# Reshaping a minibinder for a helix-turn-helix transcriptional regulator

The surface covered by this minibinder was part helix and part loop: a patch on a helix-turn-helix transcriptional regulator where nonpolar side chains lay alongside charged ones.

The target sequence: MTEGPARNGNLLGSFIRAQRQMANLSLRELSALTEISNPYLSQIERGLSEPSARVLKSIAQALNLSAEALFAQAGLMPESPPRDDNSTETAIRTDSRLSESQKLALLAVYRSYVAAGDHRDNDGRAEP

The 75-residue starting binder: SALEEFKEAVRKRYIRILIEGPTEEAIEEALALIRRGLKRVLKSDDPAERREARSFARRYTASLEQLRARLRANN

The two are predicted to dock like this:
Amino acid sequence: MTEGPARNGNLLGSFIRAQRQMANLSLRELSALTEISNPYLSQIERGLSEPSARVLKSIAQALNLSAEALFAQAGLMPESPPRDDNSTETAIRTDSRLSESQKLALLAVYRSYVAAGDHRDNDGRAEP
Amino acid sequence: SALEEFKEAVRKRYIRILIEGPTEEAIEEALALIRRGLKRVLKSDDPAERREARSFARRYTASLEQLRARLRANN
């Protein structure tokens, strides 16, 4: 069942729903605390509507969440999700084109370069 | 850590701008905050911290400049 476009709002809506449920609040109760209509809150939780910064602030206050956490979840912060070393390692581990020995060799080299790169001075950029 | 304190301070200031609306003054203050904090973190002995601080500062500076451009285009 596809309700609408899967955007940053889908992840945000799921996060808000989870936090509301952890606080043992119904949508009606959250609506009362935020003074946001129940239908609008439902749309936000389903990823069908993107709330404004002011609406997000109200939701964060009602759920006792930091504004930073909620704004980050909303994609409003100019942070690229860091490419986790685990995500690169996962890509190597799951690549069906590679043998197990090739995977192990790639992982060993990758881990070695990542660790060695952190020990080089001047962050590995071109010299100033 | 100095890196995490820097990132937290910048995030907090940026969120304030989003909630209250950008102004020339608020953007300049945020850019100045970024410059001062970056200079402090670049004294770190850890090259990974220096690299992260530069990347973080670059992303927030670019976004603040975009907000400033949009503010000026509306006037």

The binder's first helix lay across target Lys57, Ala67, Glu68 and Phe71, and both its first and third helices met the target loop around Met77 and Pro78. All structures and binding outcomes here were computed, not measured. Each design was made from the best one so far, called the parent sequence.

## 1. p.Arg11Gly + p.Ile15Lys

In the binder's first helix, Arg11 rested on target Met77, while Ile15 nestled among Ala67, Glu68, Phe71 and Met77. The calculation disfavored the pair. No reliable binding pose emerged; glycine may have loosened the helix, or lysine brought charge into a largely nonpolar site.

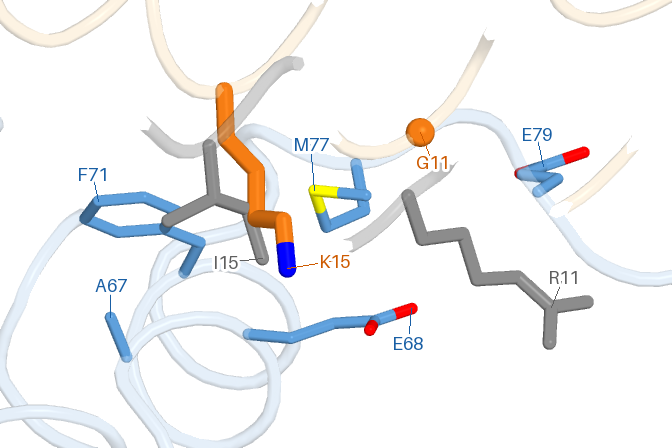
The changes p.Arg11Gly + p.Ile15Lys, with old side chains gray, new ones orange and target residues, including Glu68, Phe71 and Met77, blue. Dashes in these pictures mark polar contacts in a single prediction; some don't hold up in repeat predictions, and the text doesn't count them.

## 2. p.Arg51Met + p.Tyr60Asp

On the binder's third helix, Arg51 had no lasting partner, whereas Tyr60 lay against target Met77 and Pro78. This design was strongly disfavored. Its placement was uncertain, plausibly because a short, charged aspartate could not replace an aromatic ring against nonpolar residues.

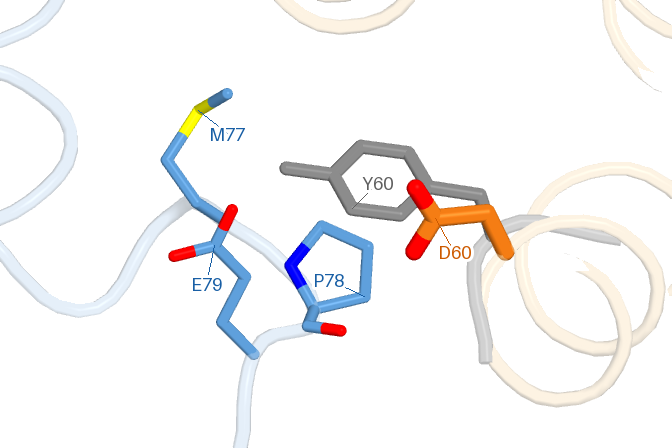
The change p.Tyr60Asp, overlaid on the parent's pose beside target Met77, Pro78 and Glu79.

## 3. p.Arg51Gln + p.Tyr60Arg

The same binder positions changed again: unengaged Arg51 and loop-facing Tyr60. The calculation came out heavily against the result and gave no dependable pose. With both charges faring badly at position 60, loss of the ring was the likeliest cause, although Arg51 changed each time too.

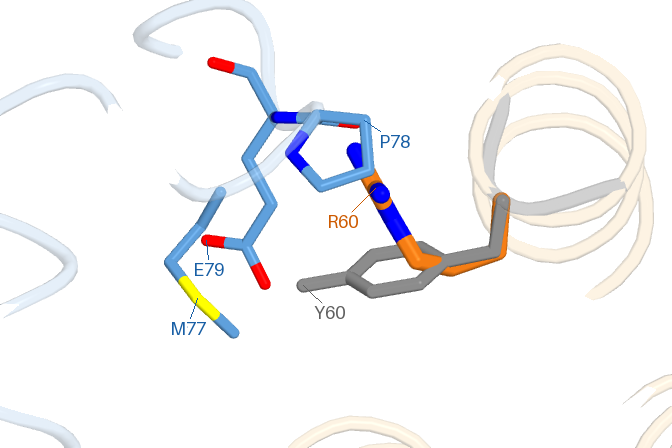
The change p.Tyr60Arg, superimposed on the parent's pose near target Met77, Pro78 and Glu79.

## 4. p.Ile19Trp + p.Phe56Tyr + p.Tyr60Trp

Binder Ile19, in the first helix, touched target Lys57 and Phe71; in the third, Phe56 grazed Glu79 and Tyr60 covered Met77 and Pro78. The trio was strongly disfavored, with no clear binding arrangement. Every side chain grew, which suggested crowding without revealing where.

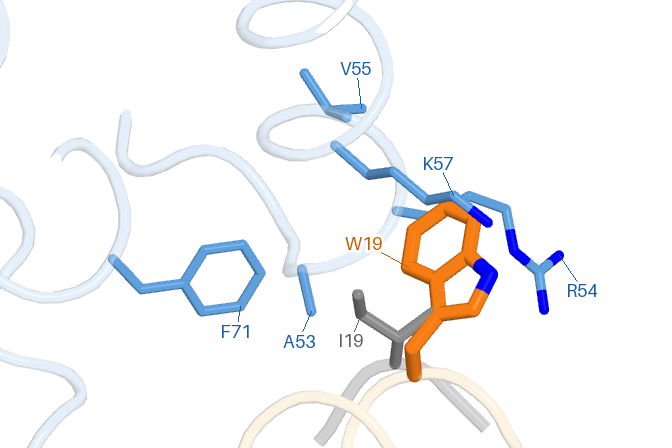
The change p.Ile19Trp, laid onto the parent's pose by target Ala53, Lys57 and Phe71.

## 5. p.Arg54Leu + p.Phe56Ile

Both positions sat in the binder's third helix, where Arg54 made no consistent contact and Phe56 only brushed target Glu79. The parent sequence was favored over this design, which could not be placed reliably. Such sparse contacts did not explain the loss.

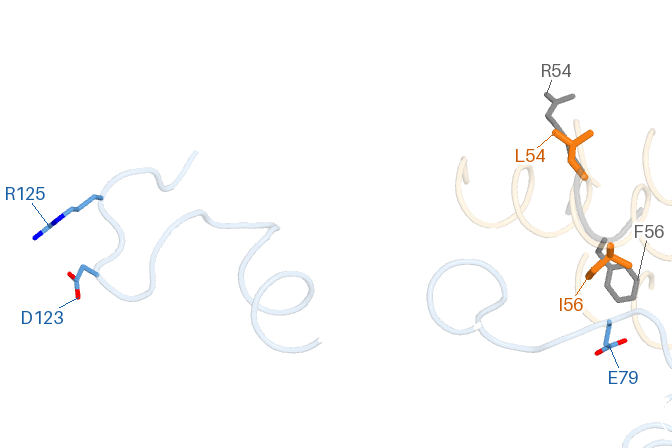
The changes p.Arg54Leu + p.Phe56Ile, shown with target Glu79, Asp123 and Arg125.

## 6. p.Arg11Tyr + p.Pro47Asn + p.Arg51His

Binder Arg11 leaned on target Met77, while Pro47 and Arg51, in the third helix, lacked regular partners. The calculation disfavored the combination and left its pose unresolved. As with glycine earlier, losing a long, positive side chain near target Glu68 may have mattered.

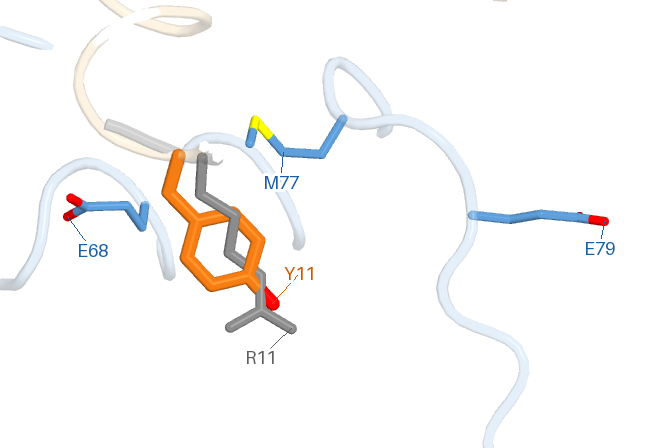
The change p.Arg11Tyr beside target Glu68, Met77 and Glu79.

## 7. p.Ile15Tyr + p.Ile19Gln

These binder isoleucines, a helical turn apart, both touched target Phe71. Replacing them was strongly disfavored. No convincing complex was predicted, perhaps because a bulky tyrosine and a polar glutamine disturbed the close nonpolar fit around that ring.

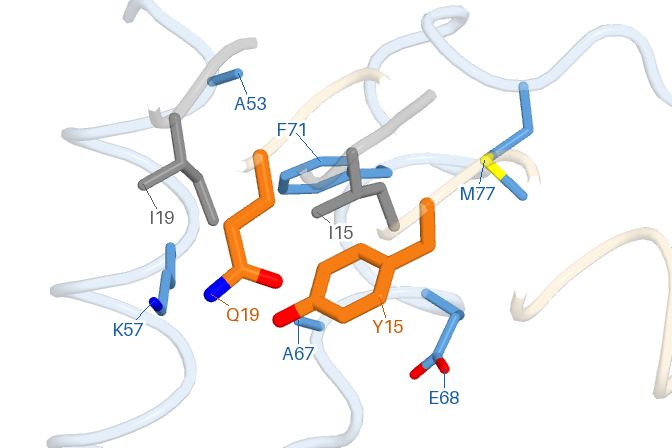
The changes p.Ile15Tyr + p.Ile19Gln among target Lys57, Glu68, Phe71 and Met77.

## 8. p.Lys12Ile + p.Ile15Phe + p.Ser63Phe

Binder Lys12 skimmed target Glu68, Ile15 sat against Phe71 and its neighbors, and third-helix Ser63 met Pro78. By a wide margin, the calculation favored the parent sequence. The new design had no trustworthy pose, and either phenylalanine could have been too large for its site.

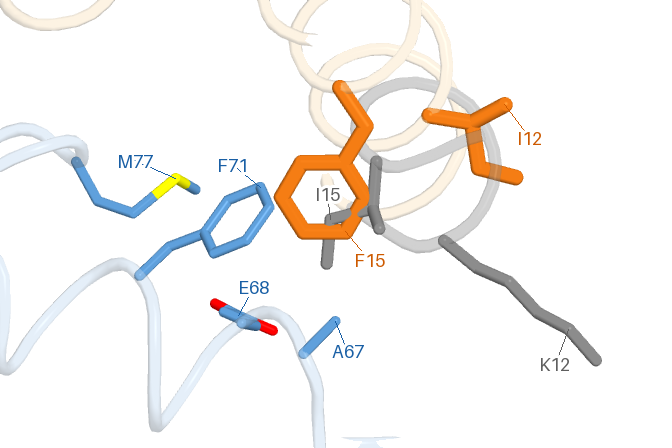
The changes p.Lys12Ile + p.Ile15Phe near target Ala67, Glu68, Phe71 and Met77.

## 9. p.Lys7Gln + p.Ser63Ala

Lys7, in the binder's first helix, had no persistent contact, and Ser63 rested against target Pro78. This design was favored and became the parent sequence. Gln7 remained unengaged, while Ala63 kept the Pro78 contact. Alanine suits both a helix and proline's nonpolar ring, a plausible benefit, though neither change was tested alone.

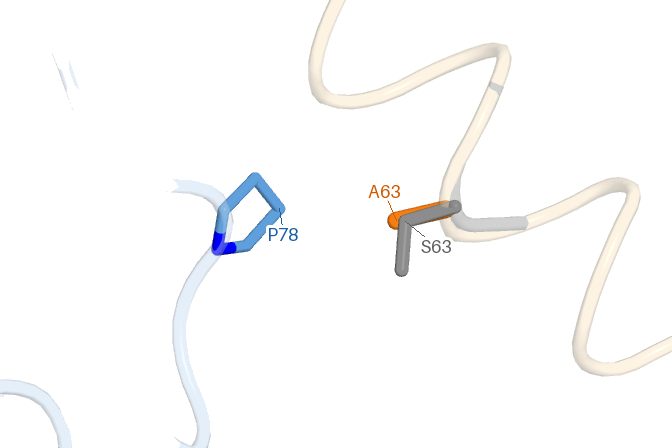
The change p.Ser63Ala at target Pro78, with the old binder laid onto the new pose.

## 10. p.Ile15Lys + p.Ile19Glu + p.Arg59Asn

In the new parent sequence, Ile15 and Ile19 flanked target Phe71, with Ile19 also reaching Ala53 and Lys57. Third-helix Arg59 hydrogen-bonded to target Ser80 and the Glu79 backbone. The calculation strongly disfavored these changes and found no settled pose. Charges probably fitted the nonpolar patch poorly, and asparagine may have been too short to reach the loop.

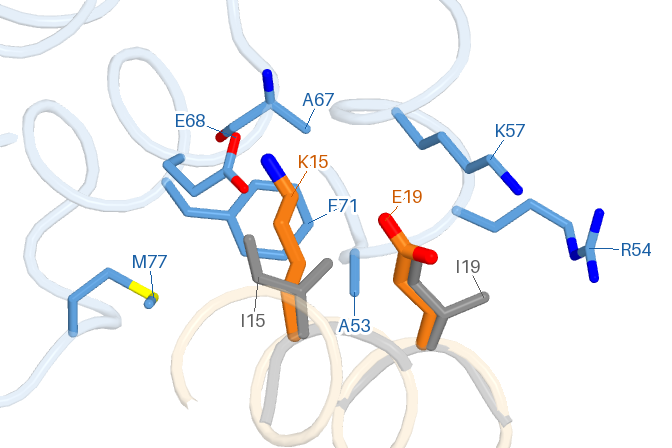
The changes p.Ile15Lys + p.Ile19Glu, overlaid on the parent's pose near target Lys57, Glu68 and Phe71.

## 11. p.Arg11Lys + p.Tyr14Trp

Along the binder's first helix, Arg11 touched target Glu68 and Met77, and Tyr14 lay on Met77 and Pro78. The calculation favored the pair, and both were carried forward. The new residues kept those contacts, with Lys11 adding a salt bridge to Glu68 and Trp14 a hydrogen bond to the target's Leu76 backbone. Either addition may have outweighed binder Tyr60 losing touch with Met77.

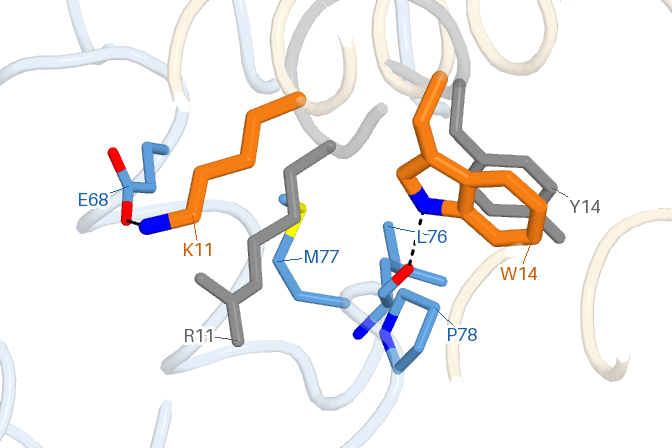
The changes p.Arg11Lys + p.Tyr14Trp with target Glu68, Leu76, Met77 and Pro78.

## 12. p.Trp14Tyr + p.Ile19Ala

Binder Trp14 bonded to the target's Leu76 backbone, and Ile19 contacted Ala53, Lys57 and Phe71. The design was neither favored nor disfavored, so the parent sequence stayed. Tyr14 lost the hydrogen bond, Ala19 touched only Lys57, and binder Tyr60 regained Met77. Either the lost contacts mattered little, or opposing effects cancelled.

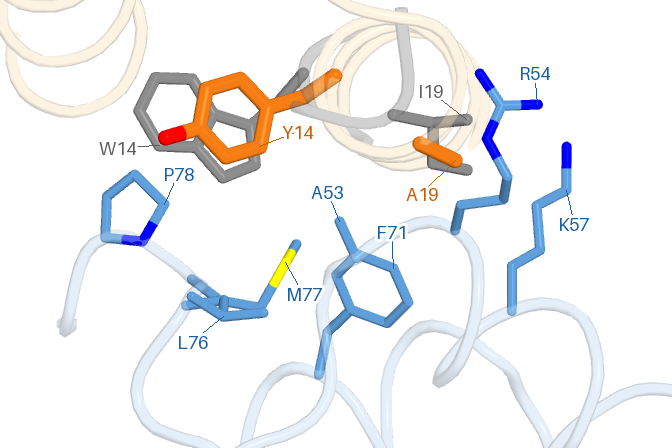
The changes p.Trp14Tyr + p.Ile19Ala alongside target Lys57, Phe71, Leu76 and Met77.

## 13. p.Ile15Leu + p.Leu18Trp + p.Ile19Glu

Ile15, Leu18 and Ile19 all pressed on target Phe71 from the binder's first helix. Changing them together was heavily disfavored, leaving the binding mode uncertain. Altered branching, extra bulk or new charge could each have spoiled the fit.

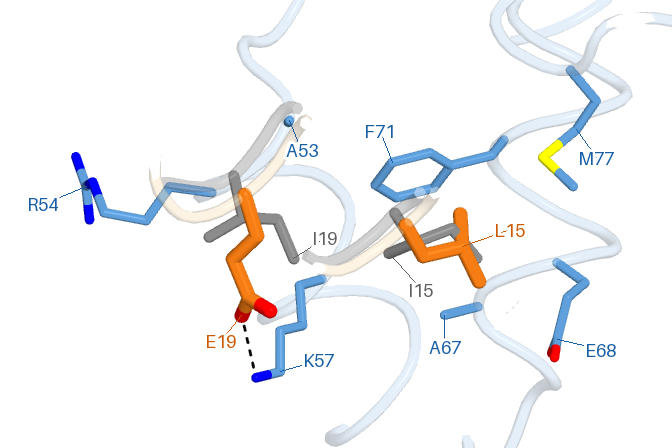
The changes p.Ile15Leu + p.Ile19Glu around target Lys57, Ala67, Phe71 and Met77.

## 14. p.Ile19Phe + p.Ser55Met

Binder Ile19 sat among target Ala53, Lys57 and Phe71, while third-helix Ser55 had no stable partner. The calculation strongly disfavored this design and could not position it confidently. Together with the earlier tryptophan, this hinted at too little room for a ring at position 19, although Met55 could have contributed.

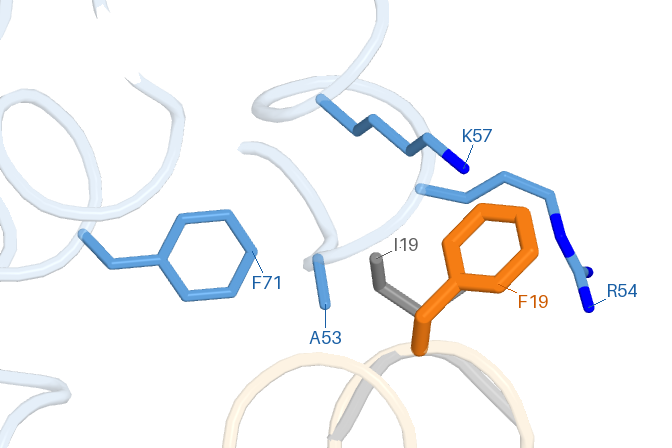
The change p.Ile19Phe, superimposed on the parent's pose beside target Ala53, Lys57 and Phe71.

## 15. p.Trp14Val + p.Ile15Phe

Binder Trp14 spanned the target loop from Leu76 to Pro78, and Ile15 bridged Met77 and the helix bearing Phe71. The parent sequence was greatly favored over this pair. No credible pose was found; valine probably covered less of the loop, and phenylalanine may have crowded position 15.

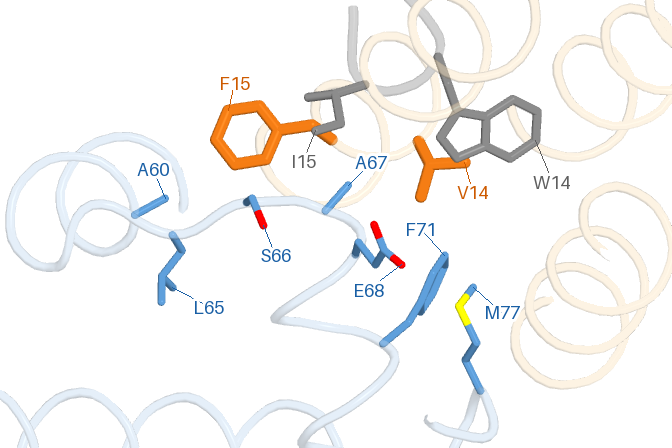
The changes p.Trp14Val + p.Ile15Phe near target Ala67, Glu68, Phe71 and Met77.

## 16. p.Glu4Ala + p.Arg16Asp + p.Ile19Ala

In the binder's first helix, Glu4 and Arg16 made no sustained contact, while Ile19 met target Ala53, Lys57 and Phe71. The calculation favored this design, and all three changes were kept. Asp16 formed a salt bridge with Lys57, Ala19 rested on that same lysine, and Ala4 stayed unengaged. Reversing the charge near Lys57 was a likely benefit, but no design isolated it.

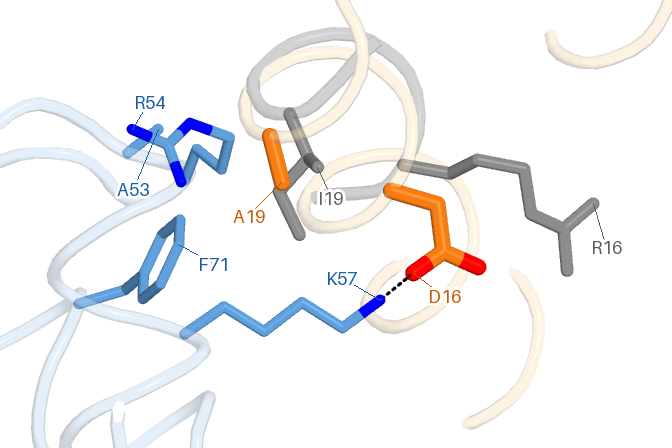
The changes p.Arg16Asp + p.Ile19Ala with target Ala53, Arg54, Lys57 and Phe71.

## What the predictions favored

Design 16 was the best overall, strongly favored over the start and with a confidently predicted interface. It carried p.Glu4Ala + p.Lys7Gln + p.Arg11Lys + p.Tyr14Trp + p.Arg16Asp + p.Ile19Ala + p.Ser63Ala.

Its sequence: SALAEFQEAVKKRWIDILAEGPTEEAIEEALALIRRGLKRVLKSDDPAERREARSFARRYTAALEQLRARLRANN

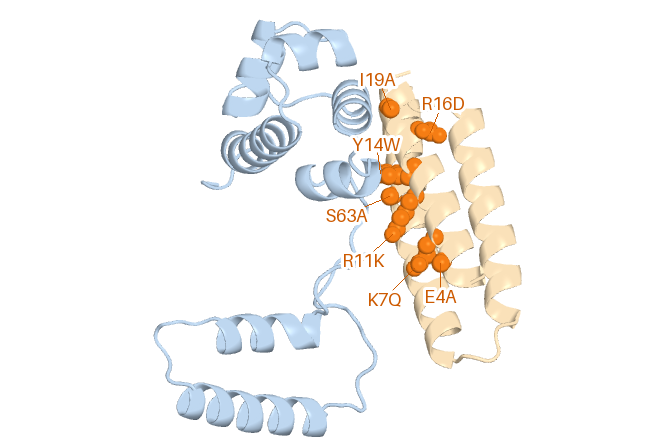
The whole final complex, with the target pale blue, the binder pale orange and side chains that differ from the start as orange spheres.

Because changes always came in groups, the preferences at single positions are inferences. The predictions favored a nonpolar center, with binder Ile15 and Leu18 on target Phe71, aromatic residues at binder positions 14 and 60 against the Met77–Pro78 loop, and a small Ala63 beside Pro78.

Around that center, they favored complementary charges: binder Asp16 at target Lys57, Arg59 beside Glu79, and a long, positive residue at position 11 against Glu68 and Met77. The match was imperfect, since the final model lacked the Lys11 salt bridge and still held binder Glu8 near the like-charged Glu68.

The calculation disfavored designs with rings or charges at binder positions 15 and 19, or a charge at 60. Overall, it preferred compact nonpolar side chains facing the target's helices, aromatic ones along its loop, and charges placed near opposite partners.